# An antibody Fv against RNA polymerase III subunit rpc9

The surface covered by our antibody was a largely acidic patch of helix and loop, with a lysine and a leucine among its exposed groups. It belonged to DNA-directed RNA polymerase III subunit rpc9 of Dictyostelium discoideum.

The target sequence: MKIIKKDKEEIITNFEVLQLLKHKRRIEEQVLLNEFVNNVIRYLETTPASKQTIESVKECKKSVTKLADTSGCKILTGEMLQILNIAPSSEVEVHLVIEDCEDRIDAKEVLKEIKNSLGEEAVIRDEDNL

The starting Fv: VH: QVQLQESGPGLVKPSETLSLTCTVSGFRIRYRYLHWVRQAPGKGLEWLGVIDAEGNADYNTPFTSRLTISVDTSKNQFSLKLSSVTAADTAVYYCARSKRPGGVHWGQGTLVTVSS VL: EIVLTQSPDFQSVTPKEKVTITCRASQSIGTNLHWYQQKPDQSPKLLIKHASTLESGIPSRFSGSGSGTDFTLTINSLEAEDAATYYCQQNIGYRLTFGQGTKLEIK

Predicted complex (target, then binder):
Amino acid sequence: MKIIKKDKEEIITNFEVLQLLKHKRRIEEQVLLNEFVNNVIRYLETTPASKQTIESVKECKKSVTKLADTSGCKILTGEMLQILNIAPSSEVEVHLVIEDCEDRIDAKEVLKEIKNSLGEEAVIRDEDNL
Amino acid sequence: QVQLQESGPGLVKPSETLSLTCTVSGFRIRYRYLHWVRQAPGKGLEWLGVIDAEGNADYNTPFTSRLTISVDTSKNQFSLKLSSVTAADTAVYYCARSKRPGGVHWGQGTLVTVSS
Amino acid sequence: EIVLTQSPDFQSVTPKEKVTITCRASQSIGTNLHWYQQKPDQSPKLLIKHASTLESGIPSRFSGSGSGTDFTLTINSLEAEDAATYYCQQNIGYRLTFGQGTKLEIK
């Protein structure tokens, strides 16, 4: 018996997951699966993914990658994923998603690129009375 | 403290493959671009190429057919292989790491002479 | 494919005088230009980063200026130890480009 190689896993953003689930074809008999999918969509609608577009995500990846490359560092795939999923709104949050950020890249400039691409409104997450 | 050290044969015969290794310390290579640069005697600095920790490499155009850069993250090493060498490849070879906010950290350099 | 062109290629200079070295980029690089000093049998040493920021431990007689395509390294009151070859370098993205070098000698 031959061992089948595992296909390369594709890492996708919460925005991409939201788009896939919204366009997913439903099978009426799969009641528990449909309910689970609805719950996931409801959650993702509360995250920055609900305010993103193909264009804003693409621009964010491009501009943050260019900033990092010019700063002499590489942003890791997981770090870029967290930037897009969390949409950091402060330098502190940038430091939380980029490992050893102080030694790698200027958090002020990263935040500026995030706001310019994802929009300042997309980085405001909480409408509560914080 | 950041350190880079080149190692390998100082003498290589024409038409053979020049092979060098850079051992790094004082940082993890996971986040950094790692470069090879050379300097022929009495000449300027010539960028050869770059690699990241995932093994993605990019080469200066004249070297794309002869140059291979590789990385071994478990050993904190990256390597250069330059095939089909001639006397024109005689140079001091530097490994270098990208540096924030700008520029690079240089190794000490190692002279490689291509001679019969 | 950015080309950096330095001027002059060579200069013989009297101690205590002001020295100016220029670097011209073939296209705009913002302030992503760095200056190095290299003495015989040594690795290049970073002097100026991002066009104008002095590297820690570098004497204040060194300064840099410029943005876009035209950049200048200035040595105010040249010292004997400043005899060396000077290079400009850019790194838009991850690729590196070096100027051809400027050799300074002391008269």

Every structure and effect on binding here was computed, and none was measured. Numbering is sequential along each chain. I'll mark antibody residues as heavy or light; all others are the target's.

## Round 1

We began with heavy Tyr33Glu, heavy Arg100Trp and light Gly93Leu. The tyrosine had hydrogen-bonded to target Asp69 and lain against Gly72, Cys73 and Lys74. The arginine had bonded to the Glu102 backbone, and the glycine to Thr70.

Relative to the start, these replacements weakened the predicted association. No reliable pose emerged, but glutamate near Asp69 may have been repelled.

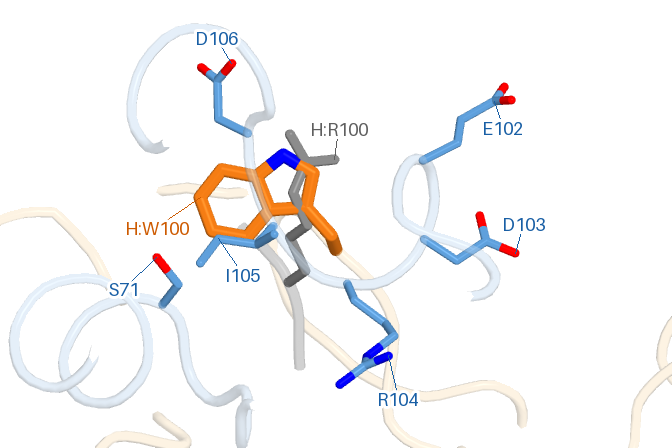
Heavy Arg100Trp near target Glu102 to Asp106, with the old side chain gray, the new one orange and target residues blue. Only one of the repeated predictions is pictured each time, with dashes for its possible hydrogen bonds; the text goes by what most predictions agree on, which may be fewer bonds.

## Round 2

Next came heavy Asp52Gln, Ser98Asn and Lys99Asn. The aspartate had formed a salt bridge with target Lys74, the serine had bonded to the Gly72 backbone, and the lysine had grazed Ser71.

The predicted effect was weaker binding. The geometry was uncertain, though losing a charge partner for Lys74 was a plausible cost.

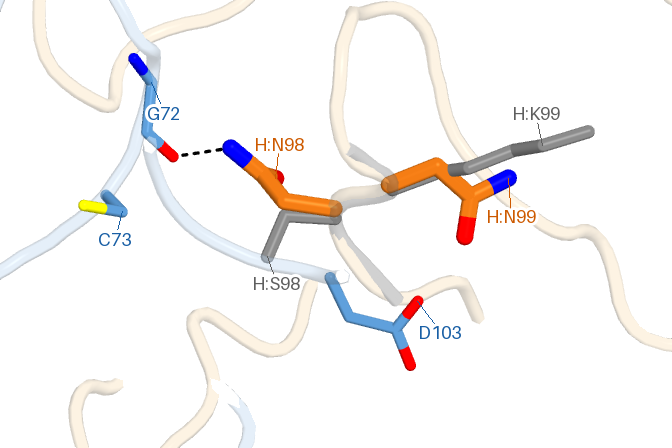
Heavy Ser98Asn and Lys99Asn near target Gly72, Cys73 and Asp103, with the old binder overlaid on the new pose.

## Round 3

Heavy Tyr33His changed the ring beside target Asp69, while heavy Asn56Asp and light Asn32Ser changed residues that had only brushed Lys74 and Thr70, respectively.

This set was worth a look because it impaired predicted binding. Without a dependable pose, I could only suspect that histidine filled the tyrosine's place poorly.

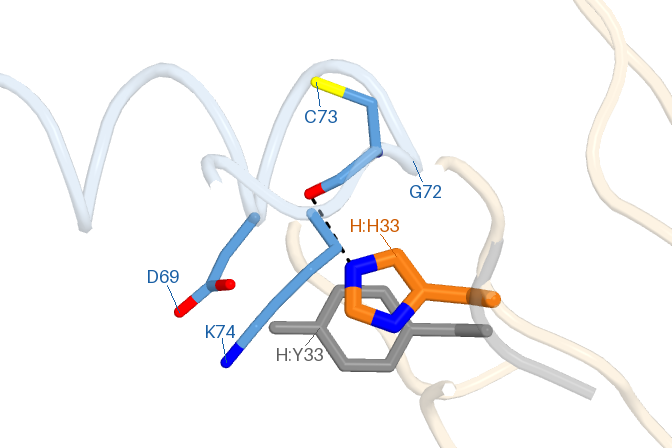
Heavy Tyr33His beside target Asp69, Gly72, Cys73 and Lys74.

## Round 4

Heavy Arg100Gly came with light Ile92Leu. The arginine had rested against target Arg104 and Ile105, whereas the isoleucine had scarcely reached Thr70.

In summary, predicted binding went downward. The new contacts were unresolved, but glycine probably gave up packing and made the loop more flexible.

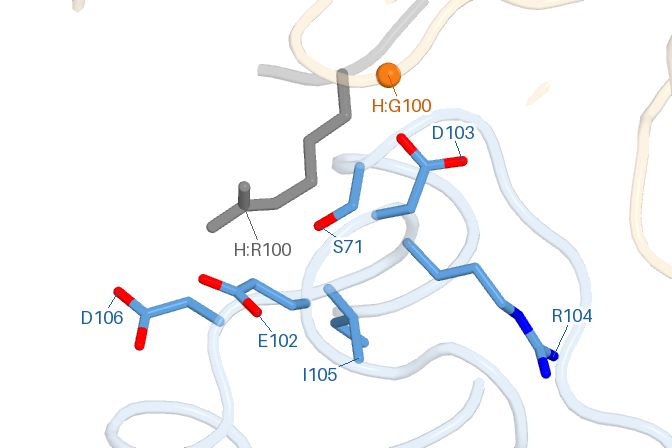
Heavy Arg100Gly beside target Glu102 to Asp106.

## Round 5

Here we had heavy Tyr31His, heavy Tyr33Asp and light Ile92Gln. Heavy Tyr31 had nestled against target Leu76, Glu99, Asp100 and Arg104; the other two had sat by Asp69 and Thr70.

The modelled hold on the target loosened. No pose was trustworthy, though shrinking both tyrosines and adding an acid near Asp69 could have been responsible.

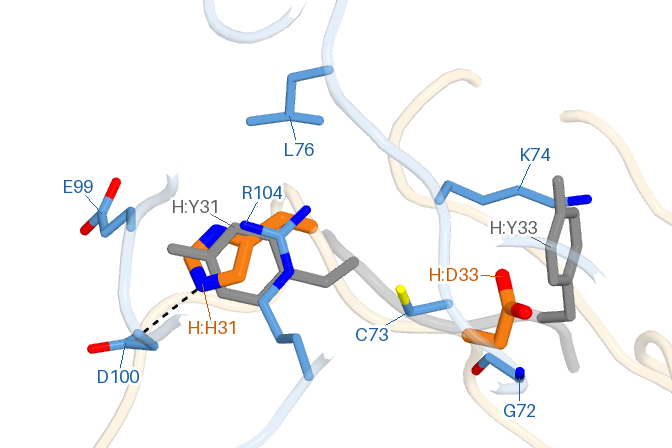
Heavy Tyr31His and Tyr33Asp near target Lys74, Leu76, Glu99 and Arg104.

## Round 6

Heavy Arg32Ser, heavy Tyr33His and light Gly93Asn replaced residues that had hydrogen-bonded to the target's Asp103 backbone, Asp69 and Thr70, respectively.

With these in place, predicted binding fell. The complex was poorly defined, and the missing tyrosine was again only a suspect.

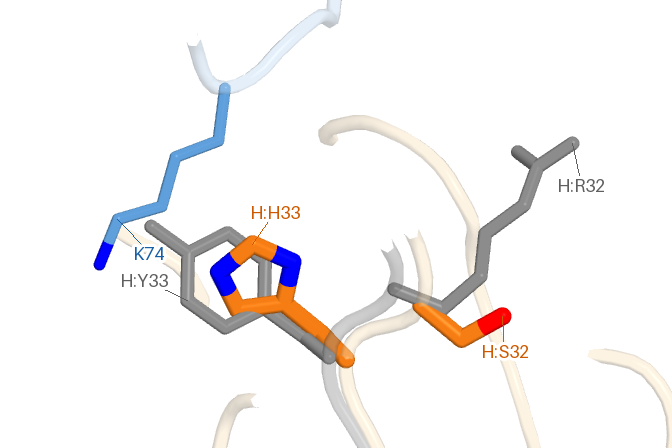
Heavy Tyr33His and Arg32Ser near target Lys74, with the old binder overlaid on the new pose.

## Round 7

Heavy Tyr33Glu, heavy Arg100Tyr and light Gly93Thr revisited the partners of target Asp69, Glu102 and Thr70.

Relative to the start, still the best design so far, they weakened the computed association. No clear pose was available, but acid facing acid remained a reasonable explanation.

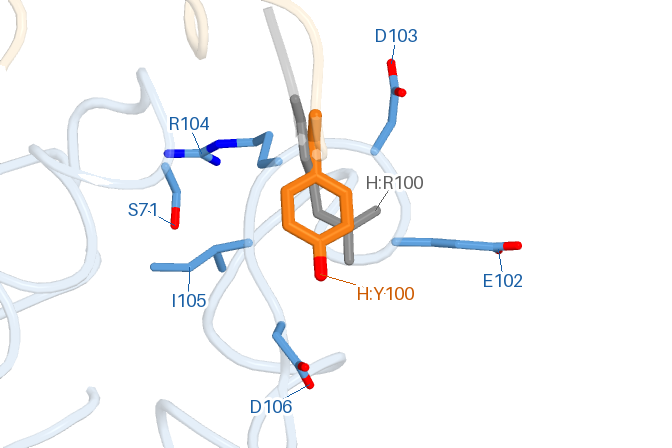
Heavy Arg100Tyr beside target Glu102 to Asp106.

## Round 8

We then saw heavy Arg100Lys, light Gly93Ser and light Tyr94His, where the old residues had touched target Glu102, Thr70 and Asp69, respectively.

The predicted effect was neither stronger nor weaker binding, so the start stayed. Lysine kept the Glu102 backbone bond, serine lost the Thr70 bond, and histidine's backbone bonded to Asp69. These and nearby shifts apparently balanced out.

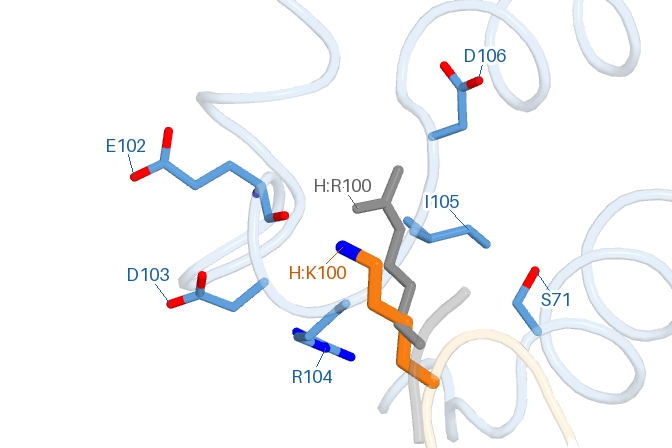
Heavy Arg100Lys beside target Glu102, Asp103 and Arg104.

## Round 9

Heavy Arg32Phe was paired with heavy Glu54Asp. The arginine had bonded to the backbone of target Asp103, and the glutamate had formed a salt bridge with Lys74.

The pair deserved a look because it greatly improved predicted binding, and it was carried forward. Phenylalanine settled against Cys73, Asp103 and Arg104, while aspartate kept the bridge. Heavy Tyr33 gained a backbone bond to Gly72 as heavy Ser98 lost its own, and heavy Arg97 formed a salt bridge with Asp103. The ring may have seated the loops more snugly, although neither replacement was tested alone.

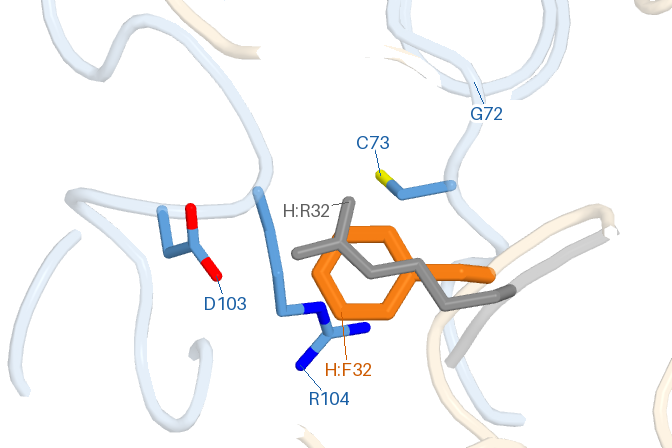
Heavy Arg32Phe beside target Gly72, Cys73, Asp103 and Arg104.

## Round 10

Heavy Phe32Arg and Asp54Glu reversed those replacements by target Cys73 and Lys74, while heavy Arg100Gly removed a side chain lying along Asp103 to Asp106.

In short, predicted binding went steeply downward. The pose was unreliable, but lost packing in two heavy loops was a plausible cause.

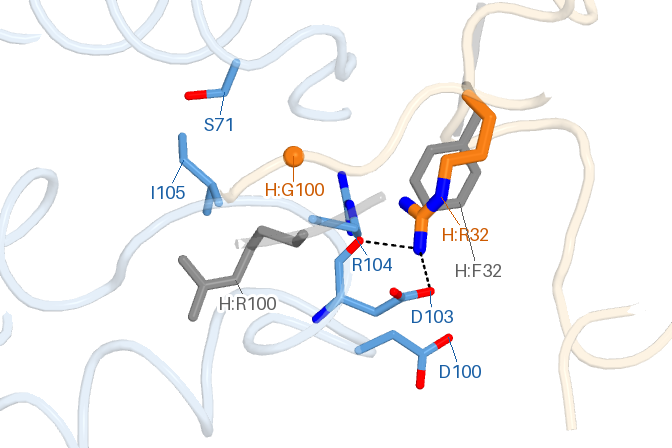
Heavy Arg100Gly and Phe32Arg near target Asp103, Arg104 and Ile105, with the old binder overlaid on the new pose.

## Round 11

Next were heavy Ser98Lys, light Asn91Ser and light Tyr94Arg. The serine had skimmed target Ser71 and Gly72, the asparagine had bonded to the Thr70 backbone, and the tyrosine had leaned on Asp69.

The modelled hold tightened, and all three were kept. Lysine bonded to the Asp69 and Thr70 backbones and lay against Ser71 and Gly72. Its reach perhaps outweighed the bond lost at light 91, while light Arg94 maintained contact with Asp69.

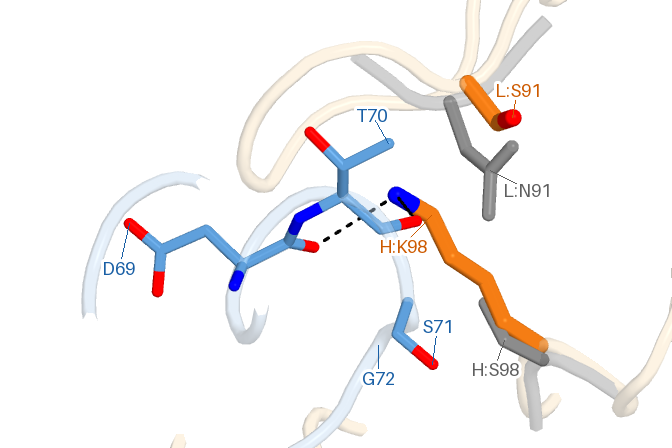
Heavy Ser98Lys and light Asn91Ser beside target Asp69 to Gly72.

## Round 12

Heavy Tyr31Trp, heavy Arg100Thr and light Ser91Val changed residues that had touched target Leu76 and Glu99, the stretch from Glu102 to Asp106, and, faintly, Thr70.

With these in place, predicted binding stayed level, and none was kept. Tryptophan preserved a backbone bond to Lys74, and threonine still met Arg104 and Ile105, which may have offset polar contacts lost elsewhere.

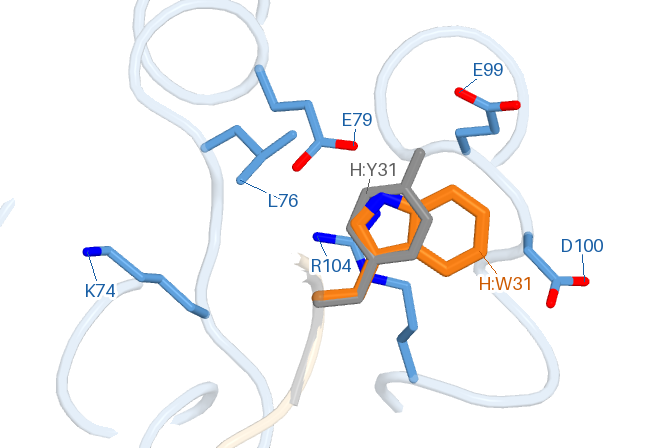
Heavy Tyr31Trp near target Lys74, Leu76, Glu99 and Arg104.

## Round 13

Heavy Arg100Phe and light Arg94Ile replaced the arginines lying against target Asp103 to Asp106 and against Asp69.

Relative to the best design so far, they did not alter the predicted association and were set aside. Both hydrophobic side chains covered much the same surfaces, suggesting that neither position required a charge.

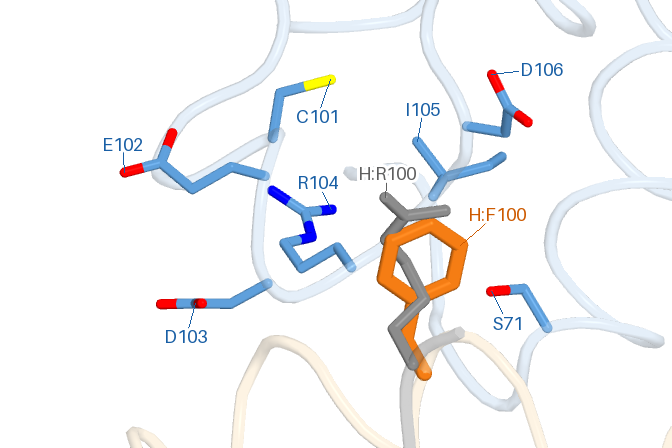
Heavy Arg100Phe beside target Cys101 to Asp106.

## Round 14

Heavy Lys98Gln came with light Arg94Lys. The old lysine had bonded to the target's Asp69 and Thr70 backbones, and the arginine had rested on Asp69.

Binding was expected to be neither stronger nor weaker, so neither was retained. Glutamine bonded to the Thr70 and Ser71 backbones, apparently a fair exchange, and light Lys94 stayed against Asp69.

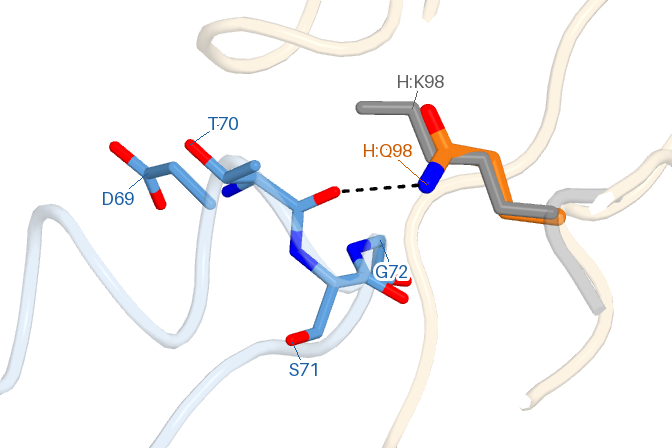
Heavy Lys98Gln beside target Asp69 to Gly72.

## Round 15

Here came heavy Arg28Ser, heavy Phe32Tyr and light Arg94Tyr. The old residues had, in order, formed a salt bridge with target Glu99, pressed against Cys73, Asp103 and Arg104, and touched Asp69.

The set merited a look because it left predicted binding unmoved; it was not adopted. The bridge vanished, but heavy Tyr32 kept most of the packing and bonded to Asp100, possibly compensating.

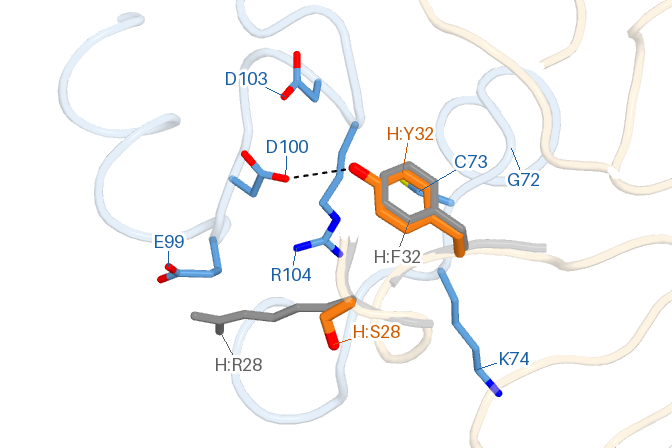
Heavy Phe32Tyr and Arg28Ser near target Cys73, Glu99, Asp100 and Arg104.

## Round 16

Heavy Lys98Pro replaced the partner of the target's Asp69 and Thr70 backbones, and light Ile92Leu altered a marginal neighbor of Thr70.

In sum, predicted binding moved in neither direction, and the pair was dropped. Proline touched Gly72 but made no hydrogen bonds. The contacts did not explain why that loss was tolerated.

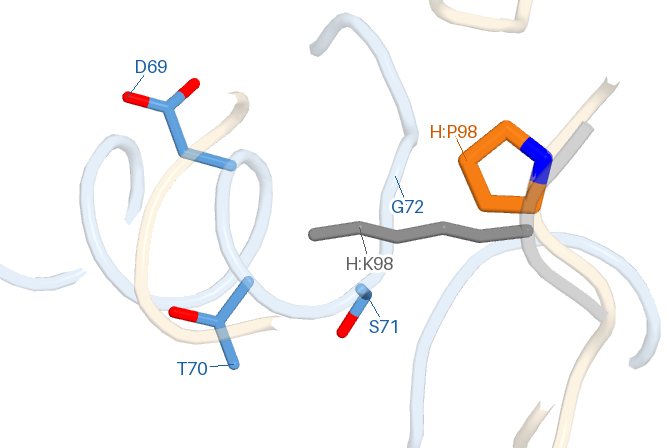
Heavy Lys98Pro beside target Asp69 to Gly72.

## Round 17

Heavy Arg30Trp, heavy Tyr31Leu and light Ile92Gln came together. The arginine had grazed target Lys74 and Leu76, the tyrosine had bonded to Lys74 and Glu99, and the isoleucine had brushed Thr70.

The modelled hold tightened slightly, and all three were kept. Leucine retained the Lys74 backbone bond and fitted against Leu76, Glu99, Asp100 and Arg104, while the other two stayed peripheral. Heavy Arg28 also settled onto Glu99, so subtly better packing may have helped.

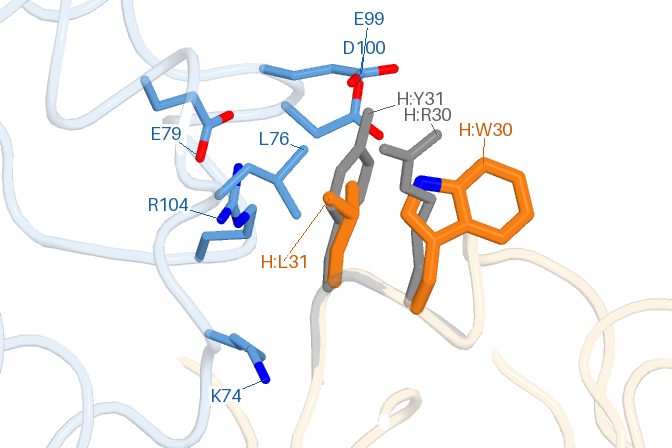
Heavy Tyr31Leu and Arg30Trp near target Lys74, Leu76, Glu99 and Arg104.

## What the target wanted

The round 17 design ranked highest, with predicted binding far better than the start: VH: QVQLQESGPGLVKPSETLSLTCTVSGFRIWLFYLHWVRQAPGKGLEWLGVIDADGNADYNTPFTSRLTISVDTSKNQFSLKLSSVTAADTAVYYCARKKRPGGVHWGQGTLVTVSS VL: EIVLTQSPDFQSVTPKEKVTITCRASQSIGTNLHWYQQKPDQSPKLLIKHASTLESGIPSRFSGSGSGTDFTLTINSLEAEDAATYYCQQSQGRRLTFGQGTKLEIK

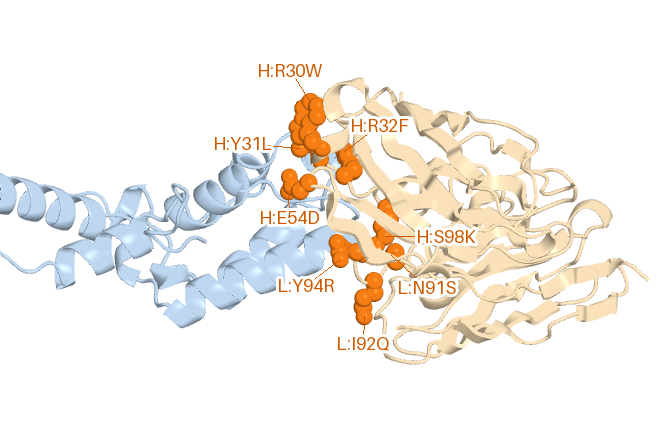
The final complex, with the target pale blue, the binder pale orange and side chains that differ from the start as orange spheres.

The predictions favored an interface centered on heavy 31 to 33: leucine or a large aromatic at 31 against target Leu76, phenylalanine or tyrosine at 32 against Cys73 and Arg104, and tyrosine at 33 beside Asp69. Around that core, they favored acids at heavy 52 and 54 for Lys74, with heavy Arg97 facing Asp103.

Other positions were more forgiving. Heavy 98 accepted lysine, glutamine or proline. Heavy 100 accepted arginine, lysine, threonine or phenylalanine, all reaching target Arg104, and light 94 tolerated varied chemistry.

The predictions disfavored designs with an acid or histidine at heavy 33, glycine at heavy 100, or no charge at heavy 52. Because replacements always came in groups, each of these preferences remained an inference.